Target, a TipAS antibiotic-recognition domain-containing protein from Eubacteriales: MKGIVEQTELLTKHLTADLSRDTASPEVQEAVSNLIAFCEENNKGIDMGENYWPFTAESYQSNPIYIEVNDRKYGVGASKFIGNAIKEYIDRR

Starting binder, an 89-residue minibinder: DRKTEGLREAVRPVVVALRSGSPSEILGGILFYAKSVAYLFGDDPEIVKIALEILREAIEKYGGDLSDEEYKEALELFKEAIEEYEASQ

Here is the predicted structure of the unmutated complex.
Amino acid sequence: MKGIVEQTELLTKHLTADLSRDTASPEVQEAVSNLIAFCEENNKGIDMGENYWPFTAESYQSNPIYIEVNDRKYGVGASKFIGNAIKEYIDRR
Amino acid sequence: DRKTEGLREAVRPVVVALRSGSPSEILGGILFYAKSVAYLFGDDPEIVKIALEILREAIEKYGGDLSDEEYKEALELFKEAIEEYEASQ
Repeated sequence: MKGIVEQTELLTKHLTADLSRDTASPEVQEAVSNLIAFCEENNKGIDMGENYWPFTAESYQSNPIYIEVNDRKYGVGASKFIGNAIKEYIDRR
Repeated sequence: DRKTEGLREAVRPVVVALRSGSPSEILGGILFYAKSVAYLFGDDPEIVKIALEILREAIEKYGGDLSDEEYKEALELFKEAIEEYEASQ
């Protein structure tokens, strides 16, 4: 199976299943860790630099195209929820 | 337009990395940019063309420390990442 986009969407759908949840909750943090781990596996251990995930979180939180696309796919507020979950994850690391 | 604005925001990690001089940050920025393009717009050839132009401009403006070989590698990494997305559809 080589569905990188398909698996990314599956993991994102799991992460955004209930947008009312606390992004710091164990359930949300497990979901976002699976998404991050999958992304890092697809880069085959290439050191992506210290700014990759902070920029990713910022993009979900504030890039208008990220918000438009992800909110359409996963629900109003989903993009910011994803960004907040990523930021919580990297802050806790 | 909104798509071009989003792409210029998405290329910012590359710009920041070019100014810092870290090779790993440059690679990460390019991968981030390629993923942003592929994930948000799929295989729209018009968007990929615009995204490549924006990337070339960023490297030409801020990549003064890059050798010609490193410049070619950066563009190839972007193209390879886009192709990997297309193969995974």

The site combined a target loop around Ile46, Asp47 and Glu50 with helical surface bearing Tyr52, Phe55, Ile65, Tyr66 and Val69. At the start, binder helix 1 touched target Phe55 and Asn63, helix 2 ran from the loop across the aromatic residues, and helix 4 lay near the target's N-terminus. All structures and binding outcomes here were modeled, not measured. Target residues are marked as such below; all others are the binder's.

The first mutant carried Ala10→Leu, Lys35→Leu and Asp68→Glu; predicted affinity decreased relative to the starting design. Ala10 had grazed target Asn63, Lys35 had rested against target Cys39, and Asp68 had no lasting contact. The mutant could not be placed reliably, so contacts offered no explanation, and the starting binder remained the working design.

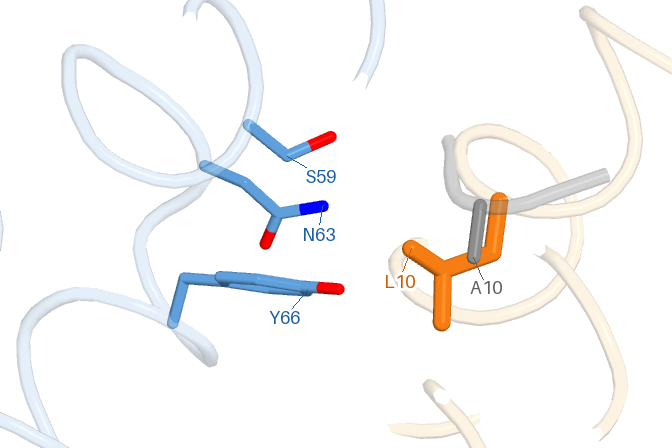
Ala10→Leu near target Ser59, Asn63 and Tyr66, with the old side chain gray, the new one orange and target residues blue. Throughout, dashed lines are the polar contacts of just the one model drawn; the discussion ignores those that don't recur across predictions.

The Gly6→Ser, Glu9→Leu and Pro13→Ala mutant was predicted to bind far less tightly than the working design. In helix 1, Gly6 had made a backbone hydrogen bond to target Asn63, Glu9 had brushed that residue, and Pro13 had sat on target Phe55. No dependable pose emerged to show what replaced these contacts.

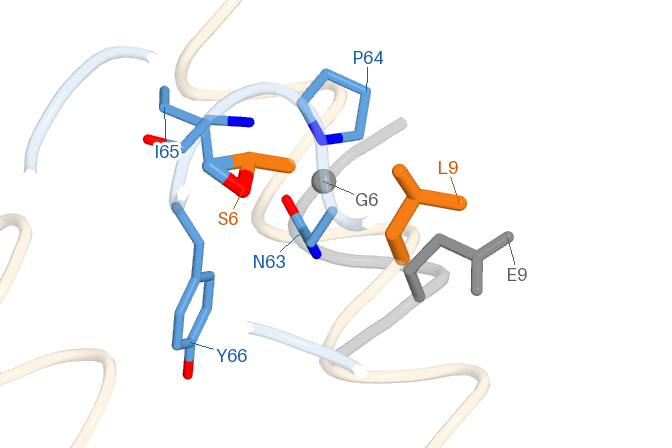
Gly6→Ser and Glu9→Leu beside target Asn63, Pro64, Ile65 and Tyr66.

With Ala10→Leu and Leu27→Arg, the binder was expected to bind far more readily. Leu10 reached target Tyr66, plausibly adding hydrophobic contact that alanine was too short to make. Arg27 lay against target Ile46, as leucine had. Glu25 gained contact with target Gly49 and a hydrogen bond to the target Glu50 backbone, while Gly6 lost its hydrogen bond. Both mutations entered the working design, their shares of the gain unresolved.

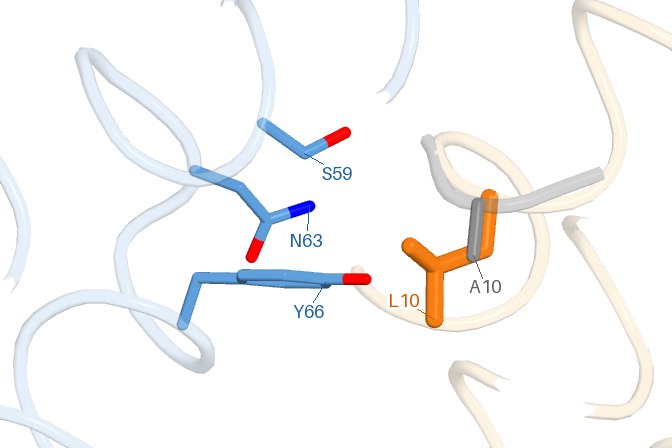
Ala10→Leu with target Ser59, Asn63 and Tyr66.

For Gly28→Leu with Ser88→Tyr, predicted affinity decreased. Leu28 only skimmed the target loop, and Tyr88 kept contact with target Ile4 but lacked serine's hydrogen bond to its backbone. The binder shifted, taking Val16 off target Phe55 and Ser24 off target Asp47. Either larger side chain may have been hard to accommodate.

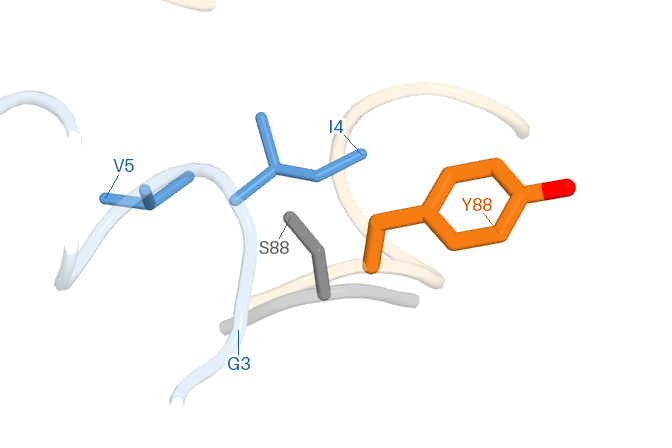
Ser88→Tyr near target Gly3, Ile4 and Val5.

The Glu9→Leu and Arg27→Met mutant bound far less tightly in the prediction. Glu9 had lightly touched target Asn63, and Arg27 had leaned on target Ile46. Both mutations removed a charge, but the pose was too uncertain to explain the loss.

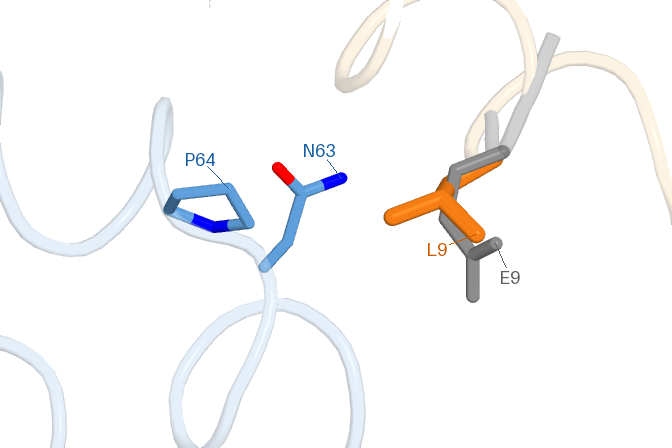
Glu9→Leu beside target Asn63 and Pro64.

Given Pro13→Asp and Leu40→Pro, the binder was predicted to bind far less readily. Pro13 had covered target Phe55, and Leu40 had nestled among target Ile65, Tyr66 and Val69. No reliable pose was found. Aspartate is a poor partner for an aromatic face and proline tends to break helices, so either could have been responsible.

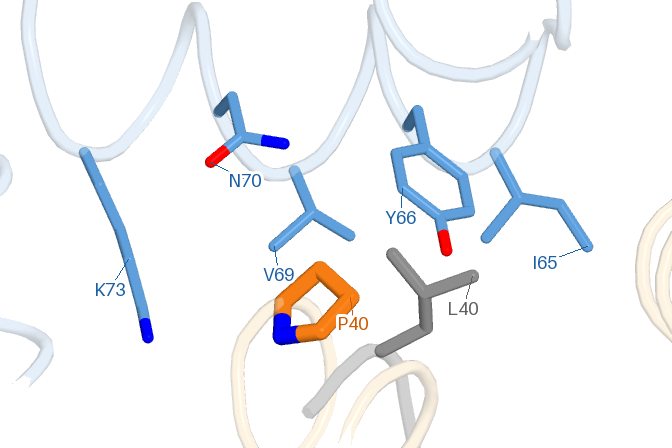
Leu40→Pro among target Ile65, Tyr66, Val69, Asn70 and Lys73.

Arg2→Ile, Pro13→Ala and Ser24→Arg together increased predicted affinity. Ile2 gave up a salt bridge to target Glu68 for light contact with target Ile65, and Ala13 preserved the contact with target Phe55. Where Ser24 had simply touched target Asp47, Arg24 formed salt bridges to target Asp47 and Glu50. A long, positive side chain plausibly suited this acidic loop, though its effect was not isolated. All three mutations were kept.

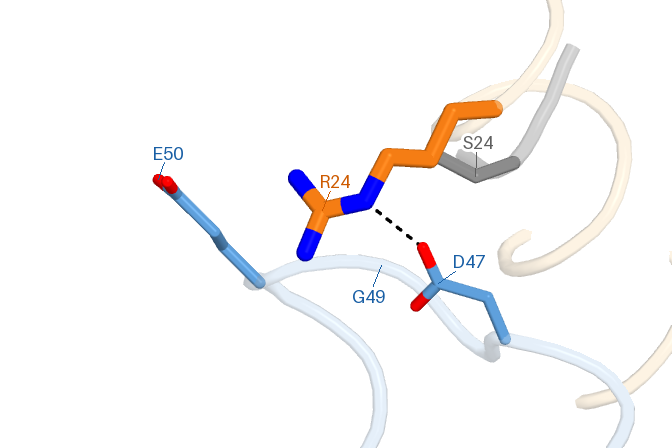
Ser24→Arg facing target Asp47, Gly49 and Glu50.

The Gly6→Leu and Arg24→Tyr mutant was computed to bind far less tightly. It had no trustworthy pose. Tyrosine could not have replaced the salt bridges of Arg24, and leucine may have crowded the spot where Gly6 had approached target Asn63 and Ile65.

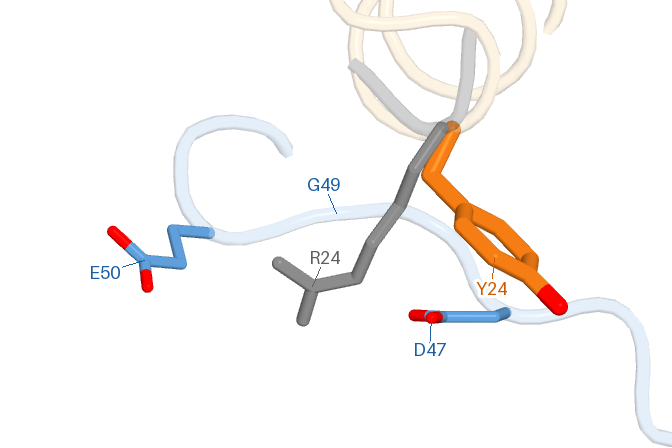
Arg24→Tyr, laid onto the earlier design's pose, near target Asp47, Gly49 and Glu50.

With Gly6→Ser and Glu9→Leu, the binder was expected to bind more readily. Ser6 turned glycine's faint contacts into a hydrogen bond with target Asn63 and packing against target Ile65, suggesting a good fit for a small polar residue. Leu9 only grazed target Asn63 and Pro64, and Leu10 slipped off target Tyr66. The pair was carried forward. It had also been in the second mutant, so its effect apparently depended on the surrounding sequence.

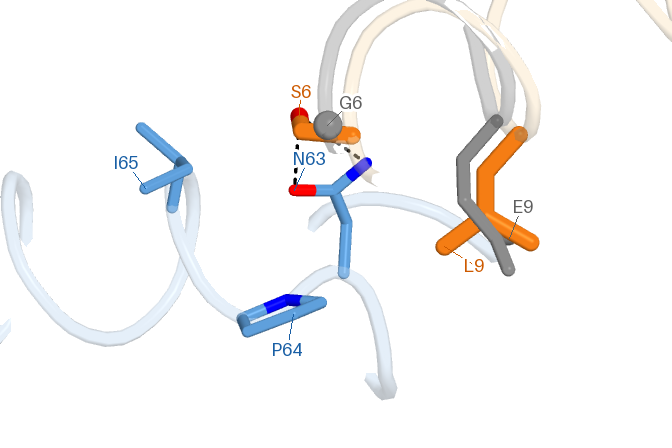
Gly6→Ser and Glu9→Leu next to target Asn63, Pro64 and Ile65.

For Ser36→Asn with Glu84→Asp, predicted affinity fell sharply. Asn36 both touched and hydrogen-bonded to target Tyr66, as serine had, while Asp84 lost a marginal contact with target Asn42. Elsewhere, Lys35 lost a hydrogen bond to target Asn43 and Tyr39 came away from target Asn70. The small changes at the mutated positions did not account for so large a drop.

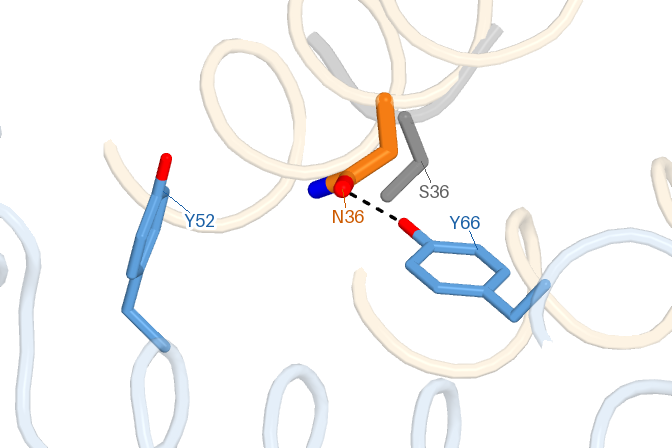
Ser36→Asn with target Tyr52 and Tyr66.

The Ser6→His and Arg24→Asn mutant was predicted to bind far less tightly. His6 lay against target Pro64 and Ile65 without serine's hydrogen bond to target Asn63. Asn24 hydrogen-bonded to target Asp47 but, being neutral, made no salt bridges. Ile2 and Arg12 also lost packing, and weaker anchoring of both helices was a likely cause.

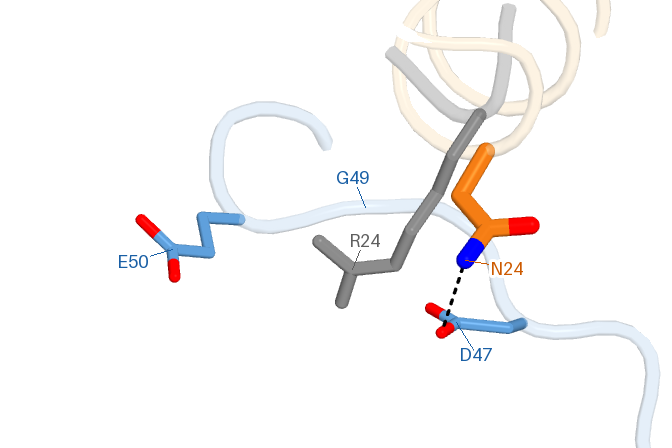
Arg24→Asn beside target Asp47, Gly49 and Glu50.

Carrying Leu9→Ile and Glu25→Asp, the binder was expected to bind far less readily. The pose moved, bringing Ile9 onto target Tyr52 and Phe55 and leaving Asp25 just touching target Val5. Glu25 had hydrogen-bonded to target Asn51 and the target Glu50 backbone. Aspartate may have been too short to hold that position, although the isoleucine could also have driven the move.

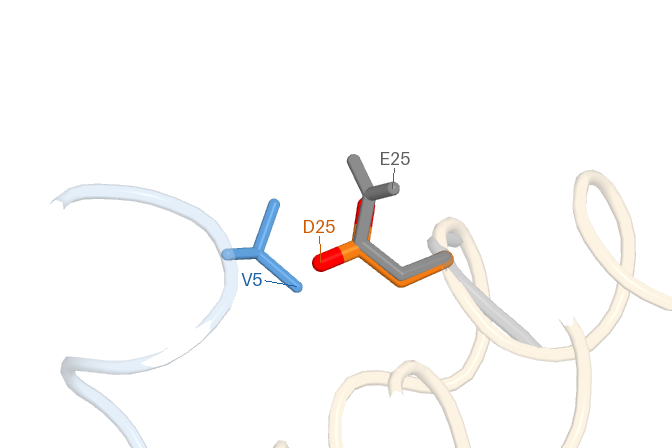
Glu25→Asp near target Val5, with the old binder laid onto the new pose.

Gly28→Tyr with Phe41→Arg greatly decreased predicted affinity. Tyr28 gained packing along the target loop and a hydrogen bond to target Asp47, but Arg41 lost phenylalanine's hydrophobic contact with target Ile65. The binder shifted, and Arg12, Val16 and Arg24 lost packing. Both bulky replacements of Gly28 had now come with a displaced pose, suggesting little room there.

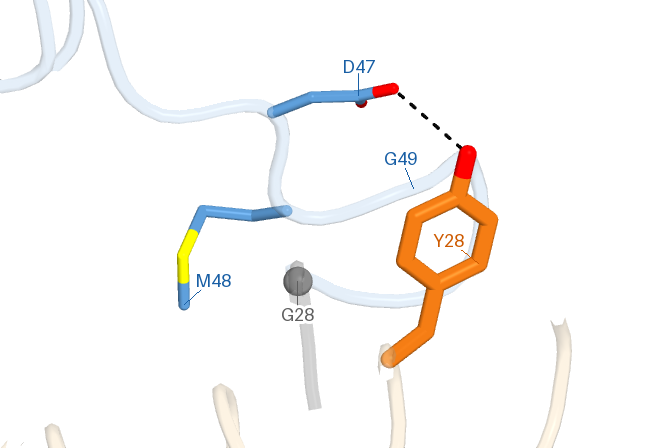
Gly28→Tyr against target Asp47, Met48 and Gly49.

The Glu5→Arg and Ala81→Ile mutant bound more tightly in the prediction. Neither position had a lasting target contact before or after, so any effect was presumably indirect, perhaps through overall charge or the binder's own packing. Leu10 regained target Tyr66, Leu31 gained target Met48, and Tyr39 traded packing on target Tyr66 for target Val69. Both mutations joined the working design.

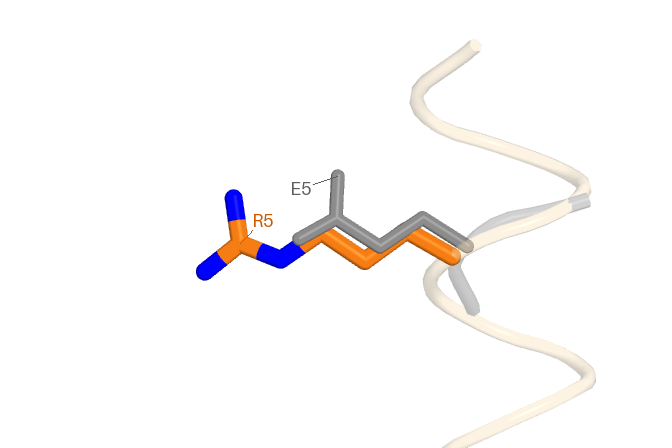
Glu5→Arg, with no target residue close enough to be drawn.

With Leu9→Arg, Arg27→Met and Lys35→Val, the binder was predicted to bind far less readily. These positions lost their light contacts with target Asn63 and Pro64, target Ile46 and target Tyr52, respectively. The pose shifted, breaking the Ser6 backbone hydrogen bond to target Asn63. Met27 had now appeared in two large losses, though never alone.

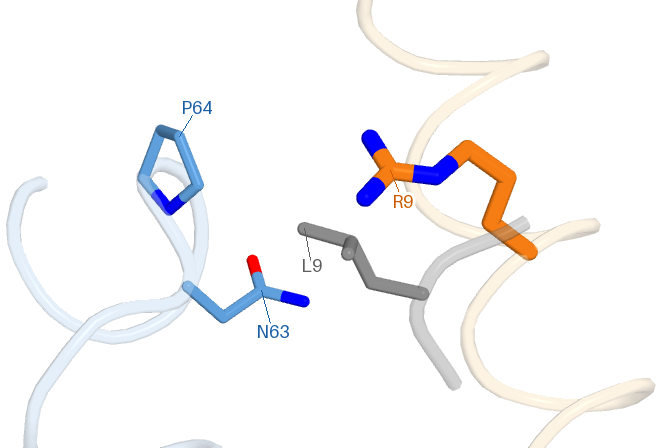
Leu9→Arg near target Asn63 and Pro64.

For Ser6→Val with Glu25→Tyr, predicted affinity decreased steeply. Val6 packed against target Asn63, Pro64 and Ile65 but lost serine's hydrogen bonding. Tyr25 removed a like-charge pairing with target Glu50 and hydrogen-bonded to that residue, but the bond to its backbone was gone. Leu10 also left target Tyr66. The lost polar contacts may have outweighed any relief of repulsion.

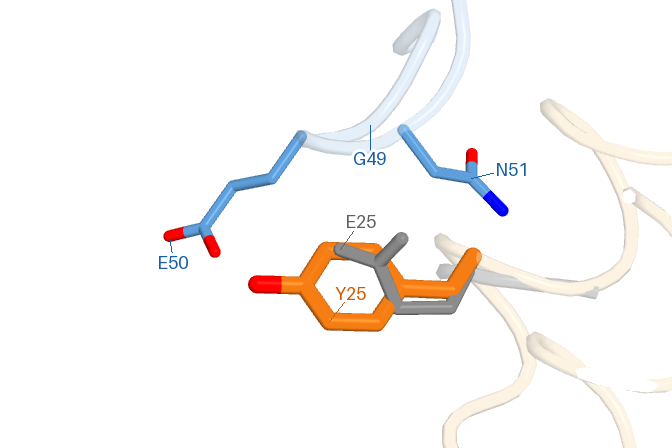
Glu25→Tyr beside target Gly49, Glu50 and Asn51.

The Lys35→Leu and Glu84→Asp mutant was predicted to bind about as tightly as the working design, and was not adopted. Leu35 brushed target Tyr52 as lysine had, and Asp84 kept the salt bridge to target Lys44 with less packing. This tolerance pointed to Ser36→Asn as the likelier cause of the earlier drop involving Asp84, although the background had since changed.

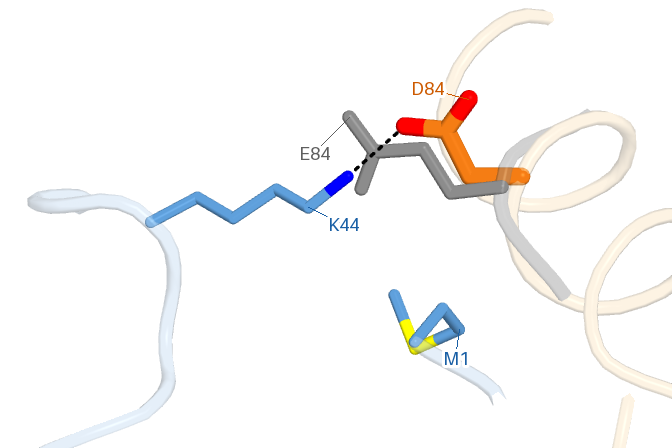
Glu84→Asp near target Met1 and Lys44.

Given Ile26→Leu and Lys72→Arg, the binder was expected to bind much as before. Both were conservative swaps at positions with no persistent target contact in either form, and the working design stayed unchanged.

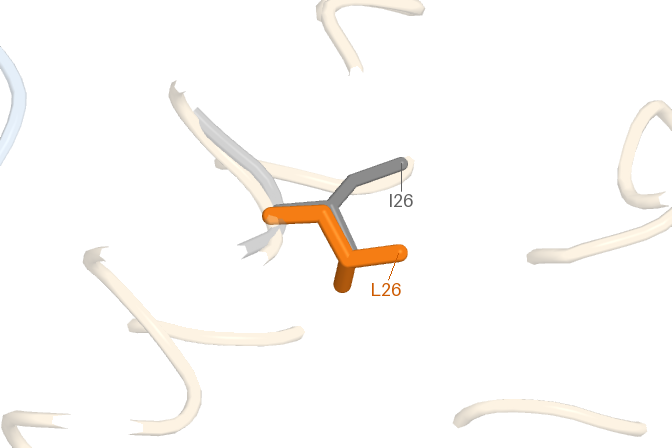
Ile26→Leu, with no target residue within drawing range.

Leu10→Ala with Arg19→Lys decreased predicted affinity. Ala10 fell short of target Tyr66 and only grazed target Asn63, while Tyr39 lost target Val69. Position 19 made no stable contact with either side chain, so losing leucine's packing was the more plausible cause.

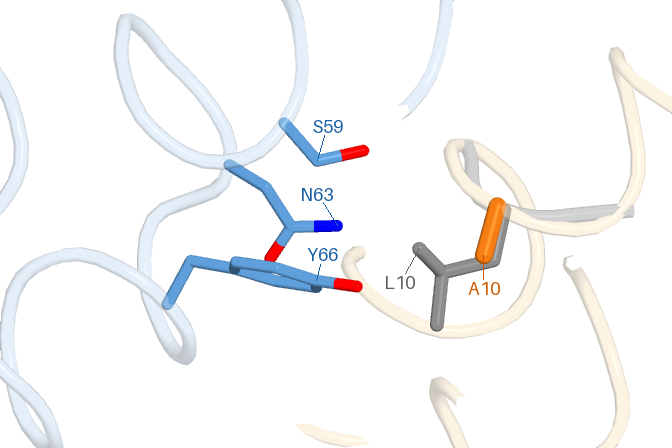
Leu10→Ala with target Ser59, Asn63 and Tyr66.

The best design overall carried Arg2→Ile, Glu5→Arg, Gly6→Ser, Glu9→Leu, Ala10→Leu, Pro13→Ala, Ser24→Arg, Leu27→Arg and Ala81→Ile. It had a confidently modeled interface and was predicted to bind far more tightly than the starting binder.

Its sequence: DIKTRSLRLLVRAVVVALRSGSPREIRGGILFYAKSVAYLFGDDPEIVKIALEILREAIEKYGGDLSDEEYKEALELFKEIIEEYEASQ

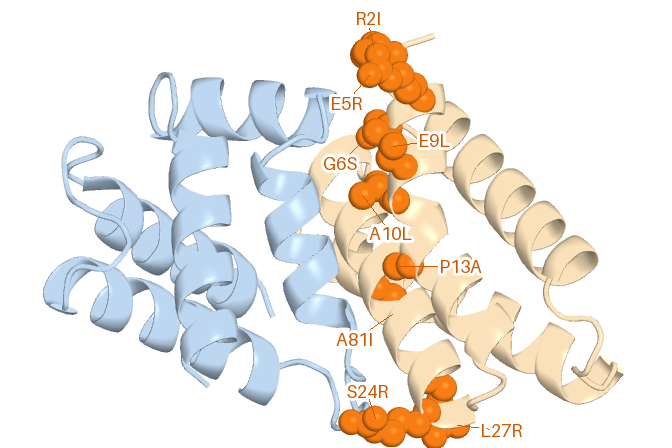
The whole final complex, with the target pale blue, the binder pale orange and side chains that differ from the start as orange spheres.

The predictions favored a hydrophobic center held by polar contacts at its edges, though every mutant combined mutations, so preferences at single positions remained inferences. Leu10, Leu40 and Phe41 supplied nonpolar side chains for the patch formed by target Ile65, Tyr66 and Val69, helped by Ile2 and Tyr39. Ala13, Val16 and Phe32 covered target Phe55, and Leu31 met target Ile46, Met48 and Tyr52. Small hydroxyl side chains suited position 6, bonding to target Asn63, and position 36, bonding to target Tyr66. At the acidic target loop, the favored arrangement was a positive Arg24 reaching target Asp47, with Glu25 bonding to the target Glu50 backbone and Arg27 nearby. Arg12 paired with target Glu58, and either acidic residue at position 84 could pair with target Lys44.

The predictions disfavored mutants with anything larger than serine at positions 6 or 36, bulk at 28, tyrosine or asparagine at 24, aspartate or tyrosine at 25, or methionine at 27. They also went against shortening Leu10, or placing aspartate at 13, proline at 40 or arginine at 41 within the hydrophobic contacts.